Mutating a nanobody against a bacterial BolA protein

The surface covered by this nanobody was a patch where helices lie beside beta strands, with greasy side chains set among lysines and arginines. It belongs to a bacterial BolA family transcriptional regulator, and the sequence used may be just one domain of that protein.

Target sequence: MNNYLNEIKKKISNKFDTEEVTIIDNSHKHQNHKTFKNNSYHLELRIKSDYLNGLPRIDAQKEIYKLLQEDLKSKIHALKITII

Starting nanobody: QVKLEESGGGSVQAGGSLRLSCAASGHIPDDYHMGWFRQVPGKEREGVARIISDGGSTWYADSVRDRFTISQDNAKNTVYLQMNSLKLEDTAIYYCTLLGLWITPEGPPELVWGQGTQVTVSS

Folding the sequences together gives this model.
Amino acid sequence: MNNYLNEIKKKISNKFDTEEVTIIDNSHKHQNHKTFKNNSYHLELRIKSDYLNGLPRIDAQKEIYKLLQEDLKSKIHALKITII
Amino acid sequence: QVKLEESGGGSVQAGGSLRLSCAASGHIPDDYHMGWFRQVPGKEREGVARIISDGGSTWYADSVRDRFTISQDNAKNTVYLQMNSLKLEDTAIYYCTLLGLWITPEGPPELVWGQGTQVTVSS
Repeated sequence: MNNYLNEIKKKISNKFDTEEVTIIDNSHKHQNHKTFKNNSYHLELRIKSDYLNGLPRIDAQKEIYKLLQEDLKSKIHALKITII
Repeated sequence: QVKLEESGGGSVQAGGSLRLSCAASGHIPDDYHMGWFRQVPGKEREGVARIISDGGSTWYADSVRDRFTISQDNAKNTVYLQMNSLKLEDTAIYYCTLLGLWITPEGPPELVWGQGTQVTVSS
């Protein structure tokens, strides 16, 4: 797992009470869509967290959006959130 | 762009069963969850059950666990809520919901609500 993905994982685990955070990098599956941007991440986050499960799903996604707002403007093109 | 249509509500005696259906149409995202909320008039909506499209993982509120079962027909983008052993306190308007799993730079997806279907349980 590269340093940037480790940074994202740490942001999630430091901000929220989580048991486990898994990142799946799906960026290679989207490079053939004729995008000219290199290093645009398409990530899936699987987050095991009683805290996040206690929120309505829309609120959990909003909290993660707020946390990763700058990453979404620069490096992350799409982010799938699964809370388990 | 996604529309949800609930059906299957109605009146039933305590101990009986009902099956709710919710069909999604329009621009349905590739990865999503669907679920059910319910509302007793004058109270806040509460989550009942949800199912995720990619693996069938389910969640249930404690008050309905082991009595309600959520399932999905992927071919028609339809979810079902089988409600068994119904109690007076299950009386509510039941709302179908859909939420995409993907966040983009434009923001998180919006939660889609159906119009609701009344379930009434009598003694």

Nothing here was measured: the structures were computed, and every statement about binding was inferred from them. Residues are numbered sequentially along each chain, not by an antibody scheme. A script chose the mutations, all in the nanobody's binding loops (CDR1, CDR2 and CDR3), and applied each set to the best design so far. At first that was the starting nanobody, which could not be placed on the target with confidence.

The first variant combined R50Y in CDR2 with I103N and P105F in CDR3, and binding was expected to decrease relative to the start. It removed a positive charge, made a greasy position polar and swapped proline for an aromatic ring. Neither design had a reliable pose, so contacts could not explain the drop.

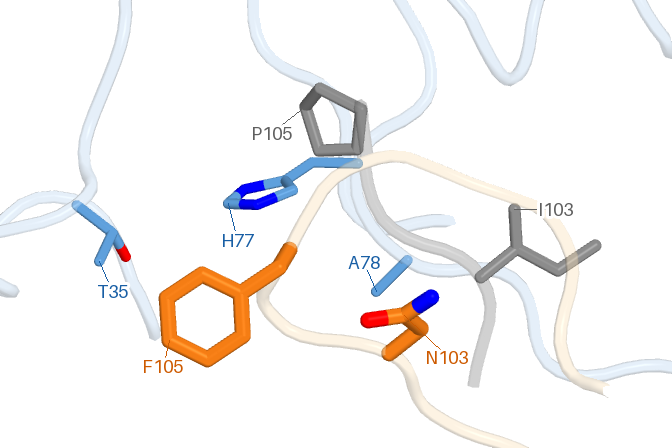
I103N and P105F near the target's T35, H77 and A78, with the old binder laid onto the new pose, old side chains in gray, new ones in orange and target residues in blue. Throughout, dashed lines are the polar contacts of just the one model drawn; the text counts only contacts that most of the models share.

With L101Y and P105L, both in CDR3, the binder was likely looser than the starting design. Both side chains grew, and the loop lost the backbone restraint of a proline, but no definite binding position emerged.

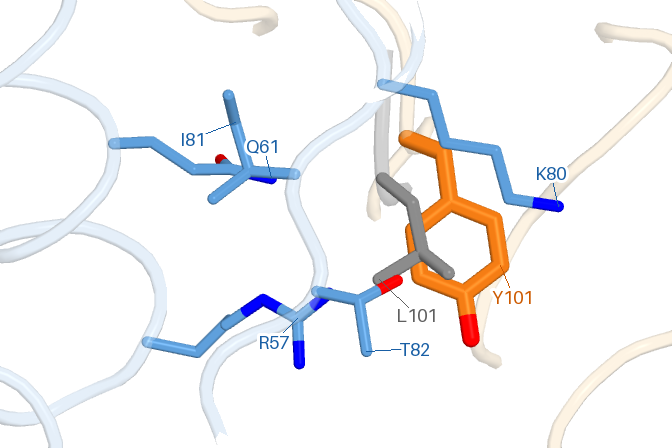
L101Y beside the target's R57, Q61, K80, I81 and T82.

In the variant carrying D31Q in CDR1 and E106F in CDR3, the predicted bond with the target was weaker than at the start. Losing two negative charges might be unhelpful near a surface with so many basic residues, though without a dependable pose that remained a guess.

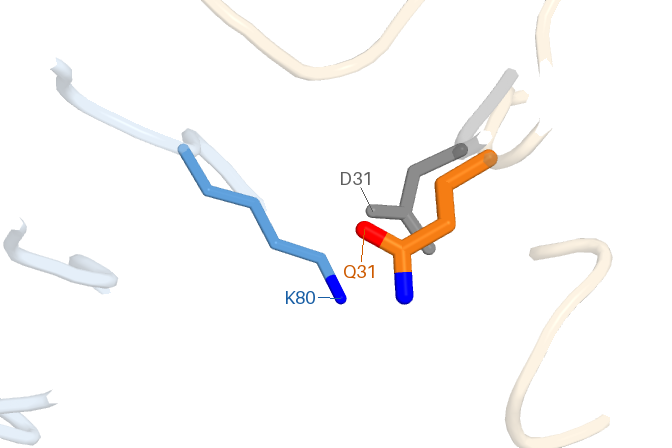
D31Q beside the target's K80.

For D31R in CDR1 with L101S in CDR3, the predicted strength of binding shrank. One mutation reversed a charge and the other traded a greasy side chain for a small polar one. The placement was again uncertain, and the starting sequence stayed in the lead.

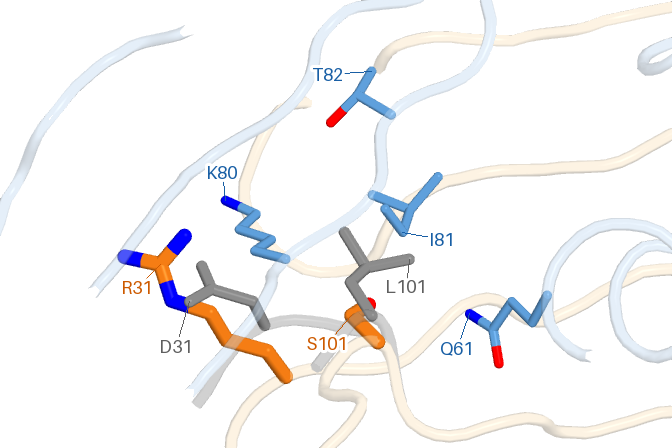
L101S and D31R with the target's Q61, K80, I81 and T82.

According to the model, P105A and L111E in CDR3 probably boosted affinity by a large margin. A well-defined complex appeared, in which the backbone of A105 hydrogen-bonded to the target's Y65 and E111 rested against the target's I58. Alanine is small and allows backbone shapes that proline forbids, which may have helped the loop settle, but the two mutations could not be credited separately. Both were carried forward in the new best design so far.

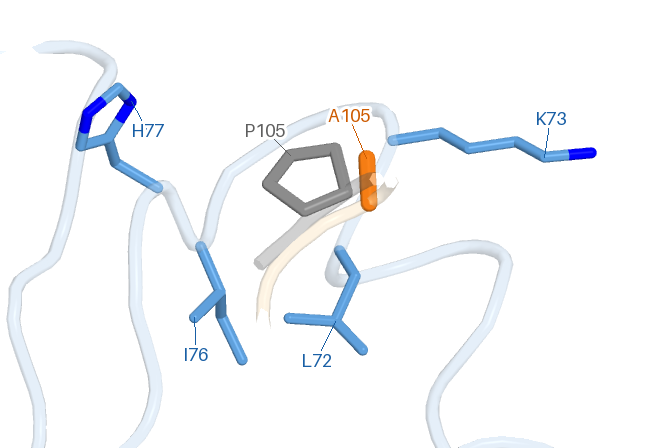
P105A with the target's L72, K73, I76 and H77.

The predicted interface for G100Y with L101I, neighbors in CDR3, was far worse than that of the best design so far. G100 had made a backbone hydrogen bond to the target's Q61, while L101 lay against the target's K80 and paired backbone to backbone with its I81. The variant had no reliable pose. A large ring in place of glycine, or branching next to the backbone at 101, may have disturbed that close approach.

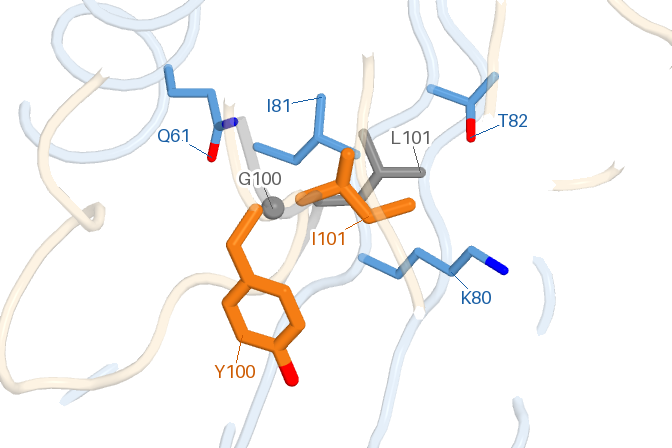
L101I and G100Y with the target's Q61, K80, I81 and T82.

Once H33P in CDR1 was combined with G100D and G107E in CDR3, binding was expected to fall sharply. H33 had leaned on the target's R57, G100 had bonded to its Q61, and G107 had only grazed its Y65. Afterward the binder could not be placed. Position 100 may have had no room for a side chain, though a new proline and added charges were also suspects.

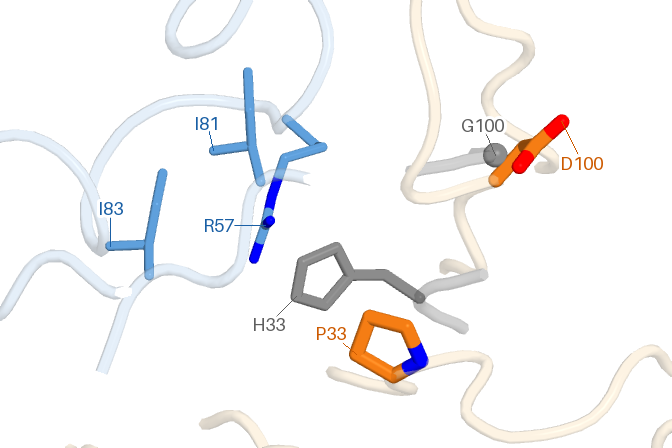
G100D and H33P with the target's R57, I81 and I83.

W59A in CDR2, with L101G and I103M in CDR3, likely left the binder much looser. W59 had touched the target's N53, and L101 its K80. I103 had nestled among the target's Y65, L72, L79 and I81 while hydrogen-bonding backbone to backbone with L79. Together, L101 and I103 had held CDR3 along the target's strand much as one strand joins another in a sheet. Stripping two side chains and making a third more flexible left no trustworthy pose.

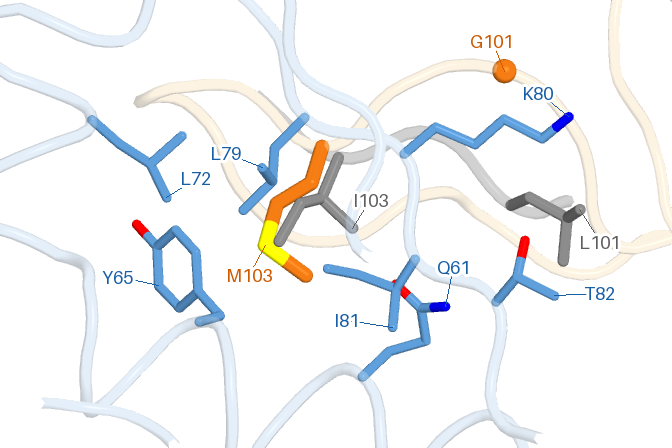
I103M and L101G with the target's Q61, Y65, L72, L79, K80, I81 and T82.

In the variant with D54Y in CDR2 and E111Y in CDR3, the modelled bond with the target was weaker. D54 had brushed the target's R46, but Y54 found no steady partner. Y111 sat on the target's I58 as glutamate had. Elsewhere, L101 gained contact with the target's R57, and I103 with its Q61 and I64, while the binder's D31, H33 and F37 lost their packing on the target's K80, R57 and P56, respectively. The gains in CDR3 apparently did not cover those losses.

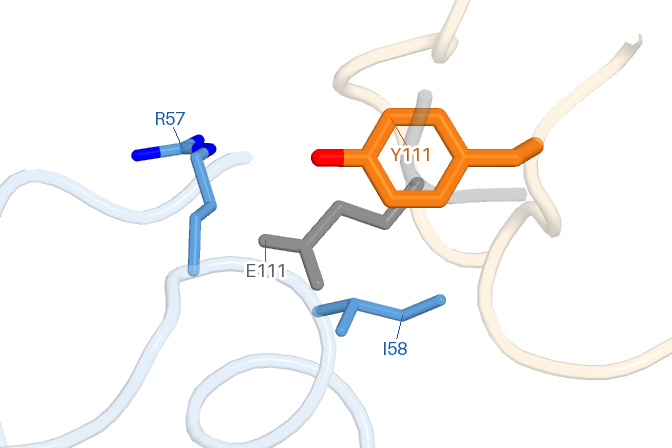
E111Y with the target's R57 and I58.

For H33W, R50I and G107T, one in each loop, predicted binding strength dropped steeply. R50 had hydrogen-bonded to the target's N53 and, like H33, pressed against its R57, while G107 made only glancing contact. Removing R50 took away a positive charge close to another, but also its hydrogen bonds, and tryptophan added bulk nearby. No convincing pose survived, and the cause could not be narrowed to one mutation.

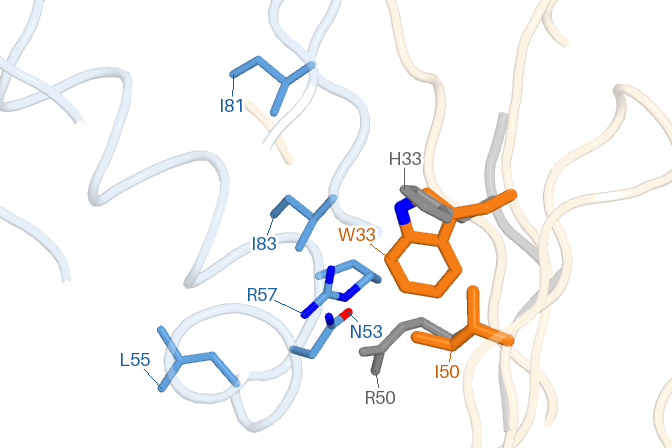
R50I and H33W, laid onto the earlier design's pose, with the target's N53, L55, R57, I81 and I83.

D31M in CDR1, with I103M and P109D in CDR3, probably lowered affinity a great deal in the model. D31 had formed a salt bridge with the target's K80, which neutral methionine cannot do. I103 had occupied the hydrophobic patch around the target's L79, and P109 had lightly touched its I58 and Q61. The pose became unreliable, as it had in the earlier variant containing I103M, hinting that greasiness alone might not suffice at 103.

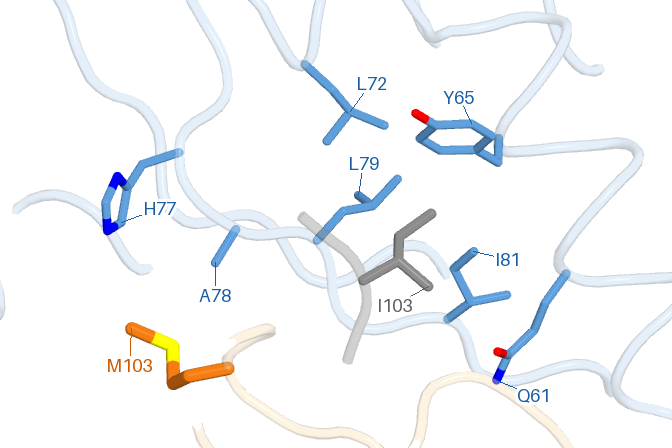
I103M, laid onto the earlier design's pose, among the target's Q61, Y65, L72, L79 and I81.

With D31Y in CDR1 and D54W in CDR2, the computed interface was far poorer. One aspartate had paired with the target's K80 and the other had sat just within reach of its R46. Aromatic rings offer no negative charge to these basic residues, a plausible reason why the binder no longer found a clear position.

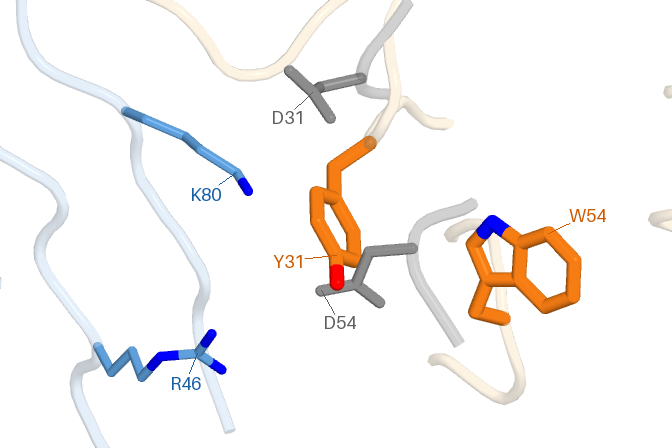
D31Y and D54W with the target's R46 and K80.

Once H33I in CDR1, G55D in CDR2 and P108V in CDR3 were introduced, binding was expected to increase. I33 kept histidine's contact with the target's R57, and V108 covered the target's I58, Q61, K62 and Y65 as proline had. G55 had lacked a steady partner, whereas D55 formed a salt bridge with the target's R46, and neighboring D54 gained one with its K80. The binder's F37 and W59 lost their contacts with the target's P56 and N53. Better charge pairing was a plausible explanation, though no mutation was isolated. All three entered the best design so far.

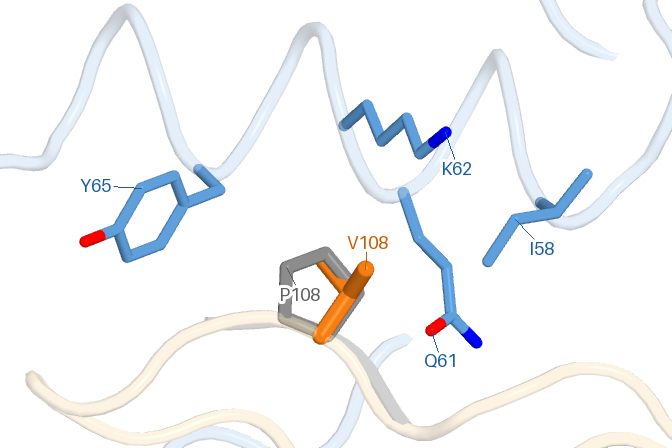
P108V with the target's I58, Q61, K62 and Y65.

A105P and E111D, both in CDR3, likely made the binder far looser. A105 had touched the target's L72 and K73. The restored proline kept the L72 contact and the backbone hydrogen bond to the target's Y65, but lost K73. D111 packed against the target's I58, which E111 by now only skimmed. Meanwhile, I103 slipped off the target's L72 and T104 off its A78, suggesting that proline seated this stretch less well, although E111D could have contributed.

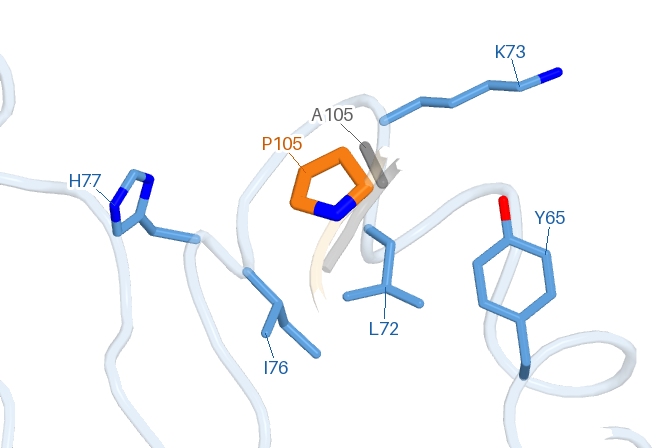
A105P with the target's Y65, L72, K73, I76 and H77.

In the variant with I52T in CDR2 and G107L in CDR3, the predicted bond with the target was stronger. I52 had grazed the target's T82 and I83, and G107 its Y65, yet neither replacement made steady contact. Instead, P109 settled onto the target's Q61, K62 and Y65, while V108 left its I58 and Q61, and D55 lost the salt bridge to its R46. The benefit may have come indirectly from a shift in CDR3, but the contacts did not fully explain it. Both mutations joined the best design so far.

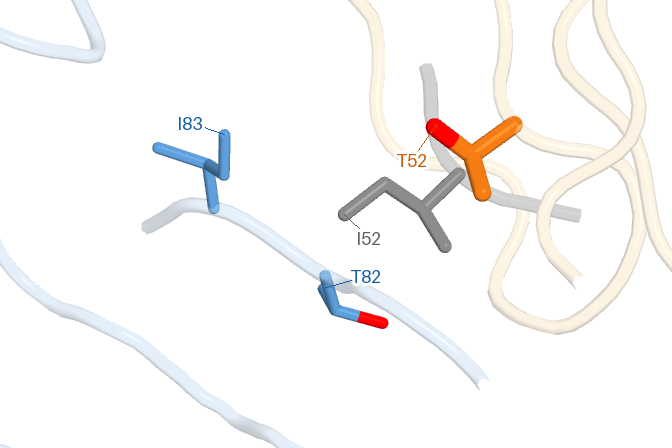
I52T with the target's T82 and I83.

For I103W, P109I and E111M, all in CDR3, the predicted strength of binding fell a long way. I103 had filled the hydrophobic patch, P109 had lain against the target's Q61, K62 and Y65, and E111 against its I58. The variant could not be placed confidently. Tryptophan may have been the wrong shape for a site that suited isoleucine, though both helix contacts changed too.

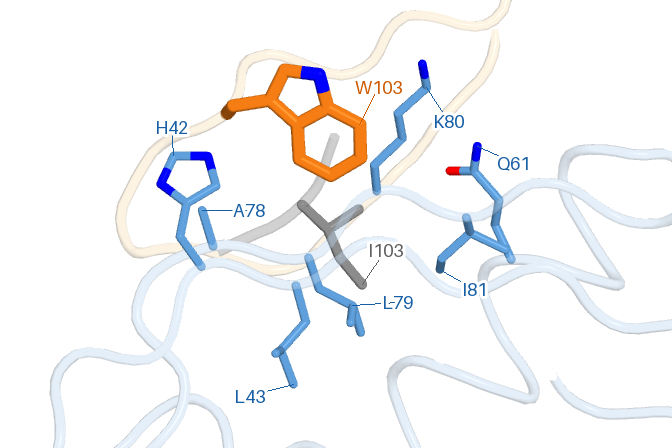
I103W, laid onto the earlier design's pose, with the target's H42, L43, Q61, A78, L79, K80 and I81.

By the model's account, G100D and L101Y in CDR3 probably reduced affinity greatly. The backbone bonds from G100 to the target's Q61 and from L101 to its I81 gave way to an uncertain pose. Every variant that put a side chain at 100 fared this way, consistent with a need for glycine's small size or flexibility, though each carried other mutations.

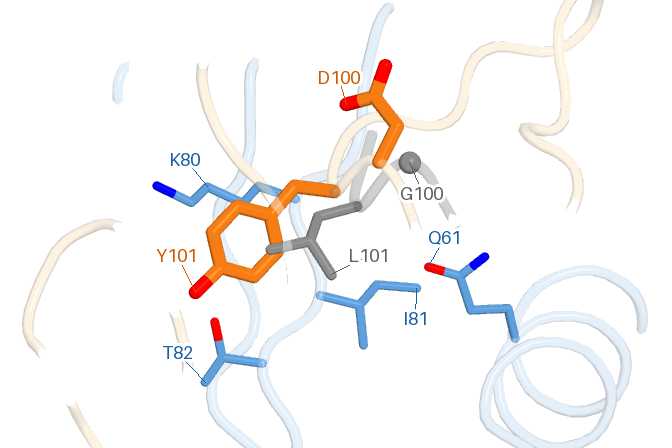
L101Y and G100D with the target's Q61, K80, I81 and T82.

The interface predicted for I103Q, T104M and V108Q in CDR3 was much worse than that of the best design so far. T104 had rested on the target's A78 and V108 on its Y65, with I103 in the hydrophobic patch. Polar glutamines are poor substitutes for such greasy contacts, which may be why no dependable pose remained.

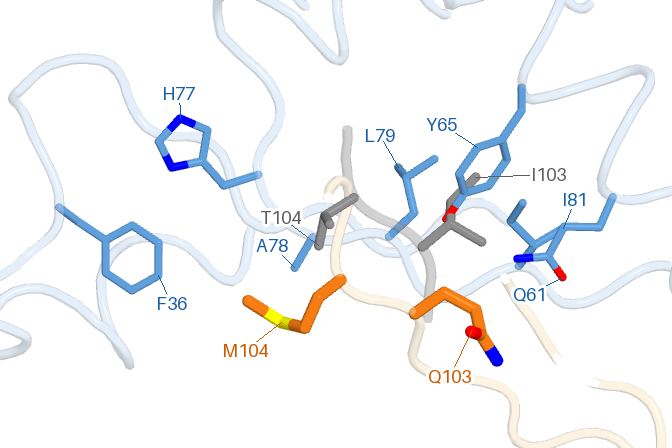
I103Q and T104M with the target's Q61, Y65, H77, A78, L79 and I81.

The best design overall was the one completed by I52T and G107L, which also carried H33I, G55D, P105A, P108V and L111E. It had a confidently modelled interface and was predicted to bind far better than the start.

Final sequence: QVKLEESGGGSVQAGGSLRLSCAASGHIPDDYIMGWFRQVPGKEREGVARITSDDGSTWYADSVRDRFTISQDNAKNTVYLQMNSLKLEDTAIYYCTLLGLWITAELVPEEVWGQGTQVTVSS

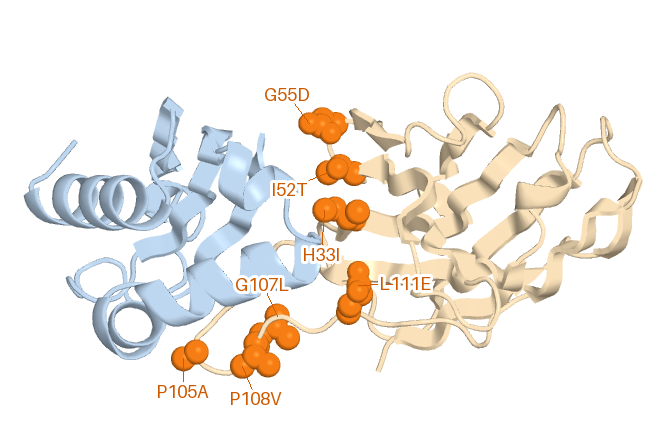
The final complex, with the target in pale blue, the binder in pale orange and side chains that differ from the start as orange spheres.

The predictions favored a binder whose CDR3 ran along the target's strand, with L101 and I103 bonding through their backbones to the target's I81 and L79. They favored glycine at 100, leucine at 101 and a compact, branched isoleucine at 103 for the patch formed by the target's Y65, L72, L79 and I81. The binder's W102, never varied, spread its ring over the target's H42, A78, L79 and K80, and T104 added contact with A78. A small alanine suited 105, beside the target's Y65, L72 and K73. The binder's L99, V108, P109 and E111 covered the helix from the target's R57 to Y65, mostly with nonpolar side chains. Outside CDR3, acidic residues at 31 and 54 paired with the target's K80, while I33 and R50 lay against its R57.

Since mutations always came in groups, the warnings are inferences too. The predictions argued against any side chain at 100, proline at 105, polar, flexible or bulky replacements at 103, substitutes for leucine at 101, and loss of the negative charges facing the target's K80.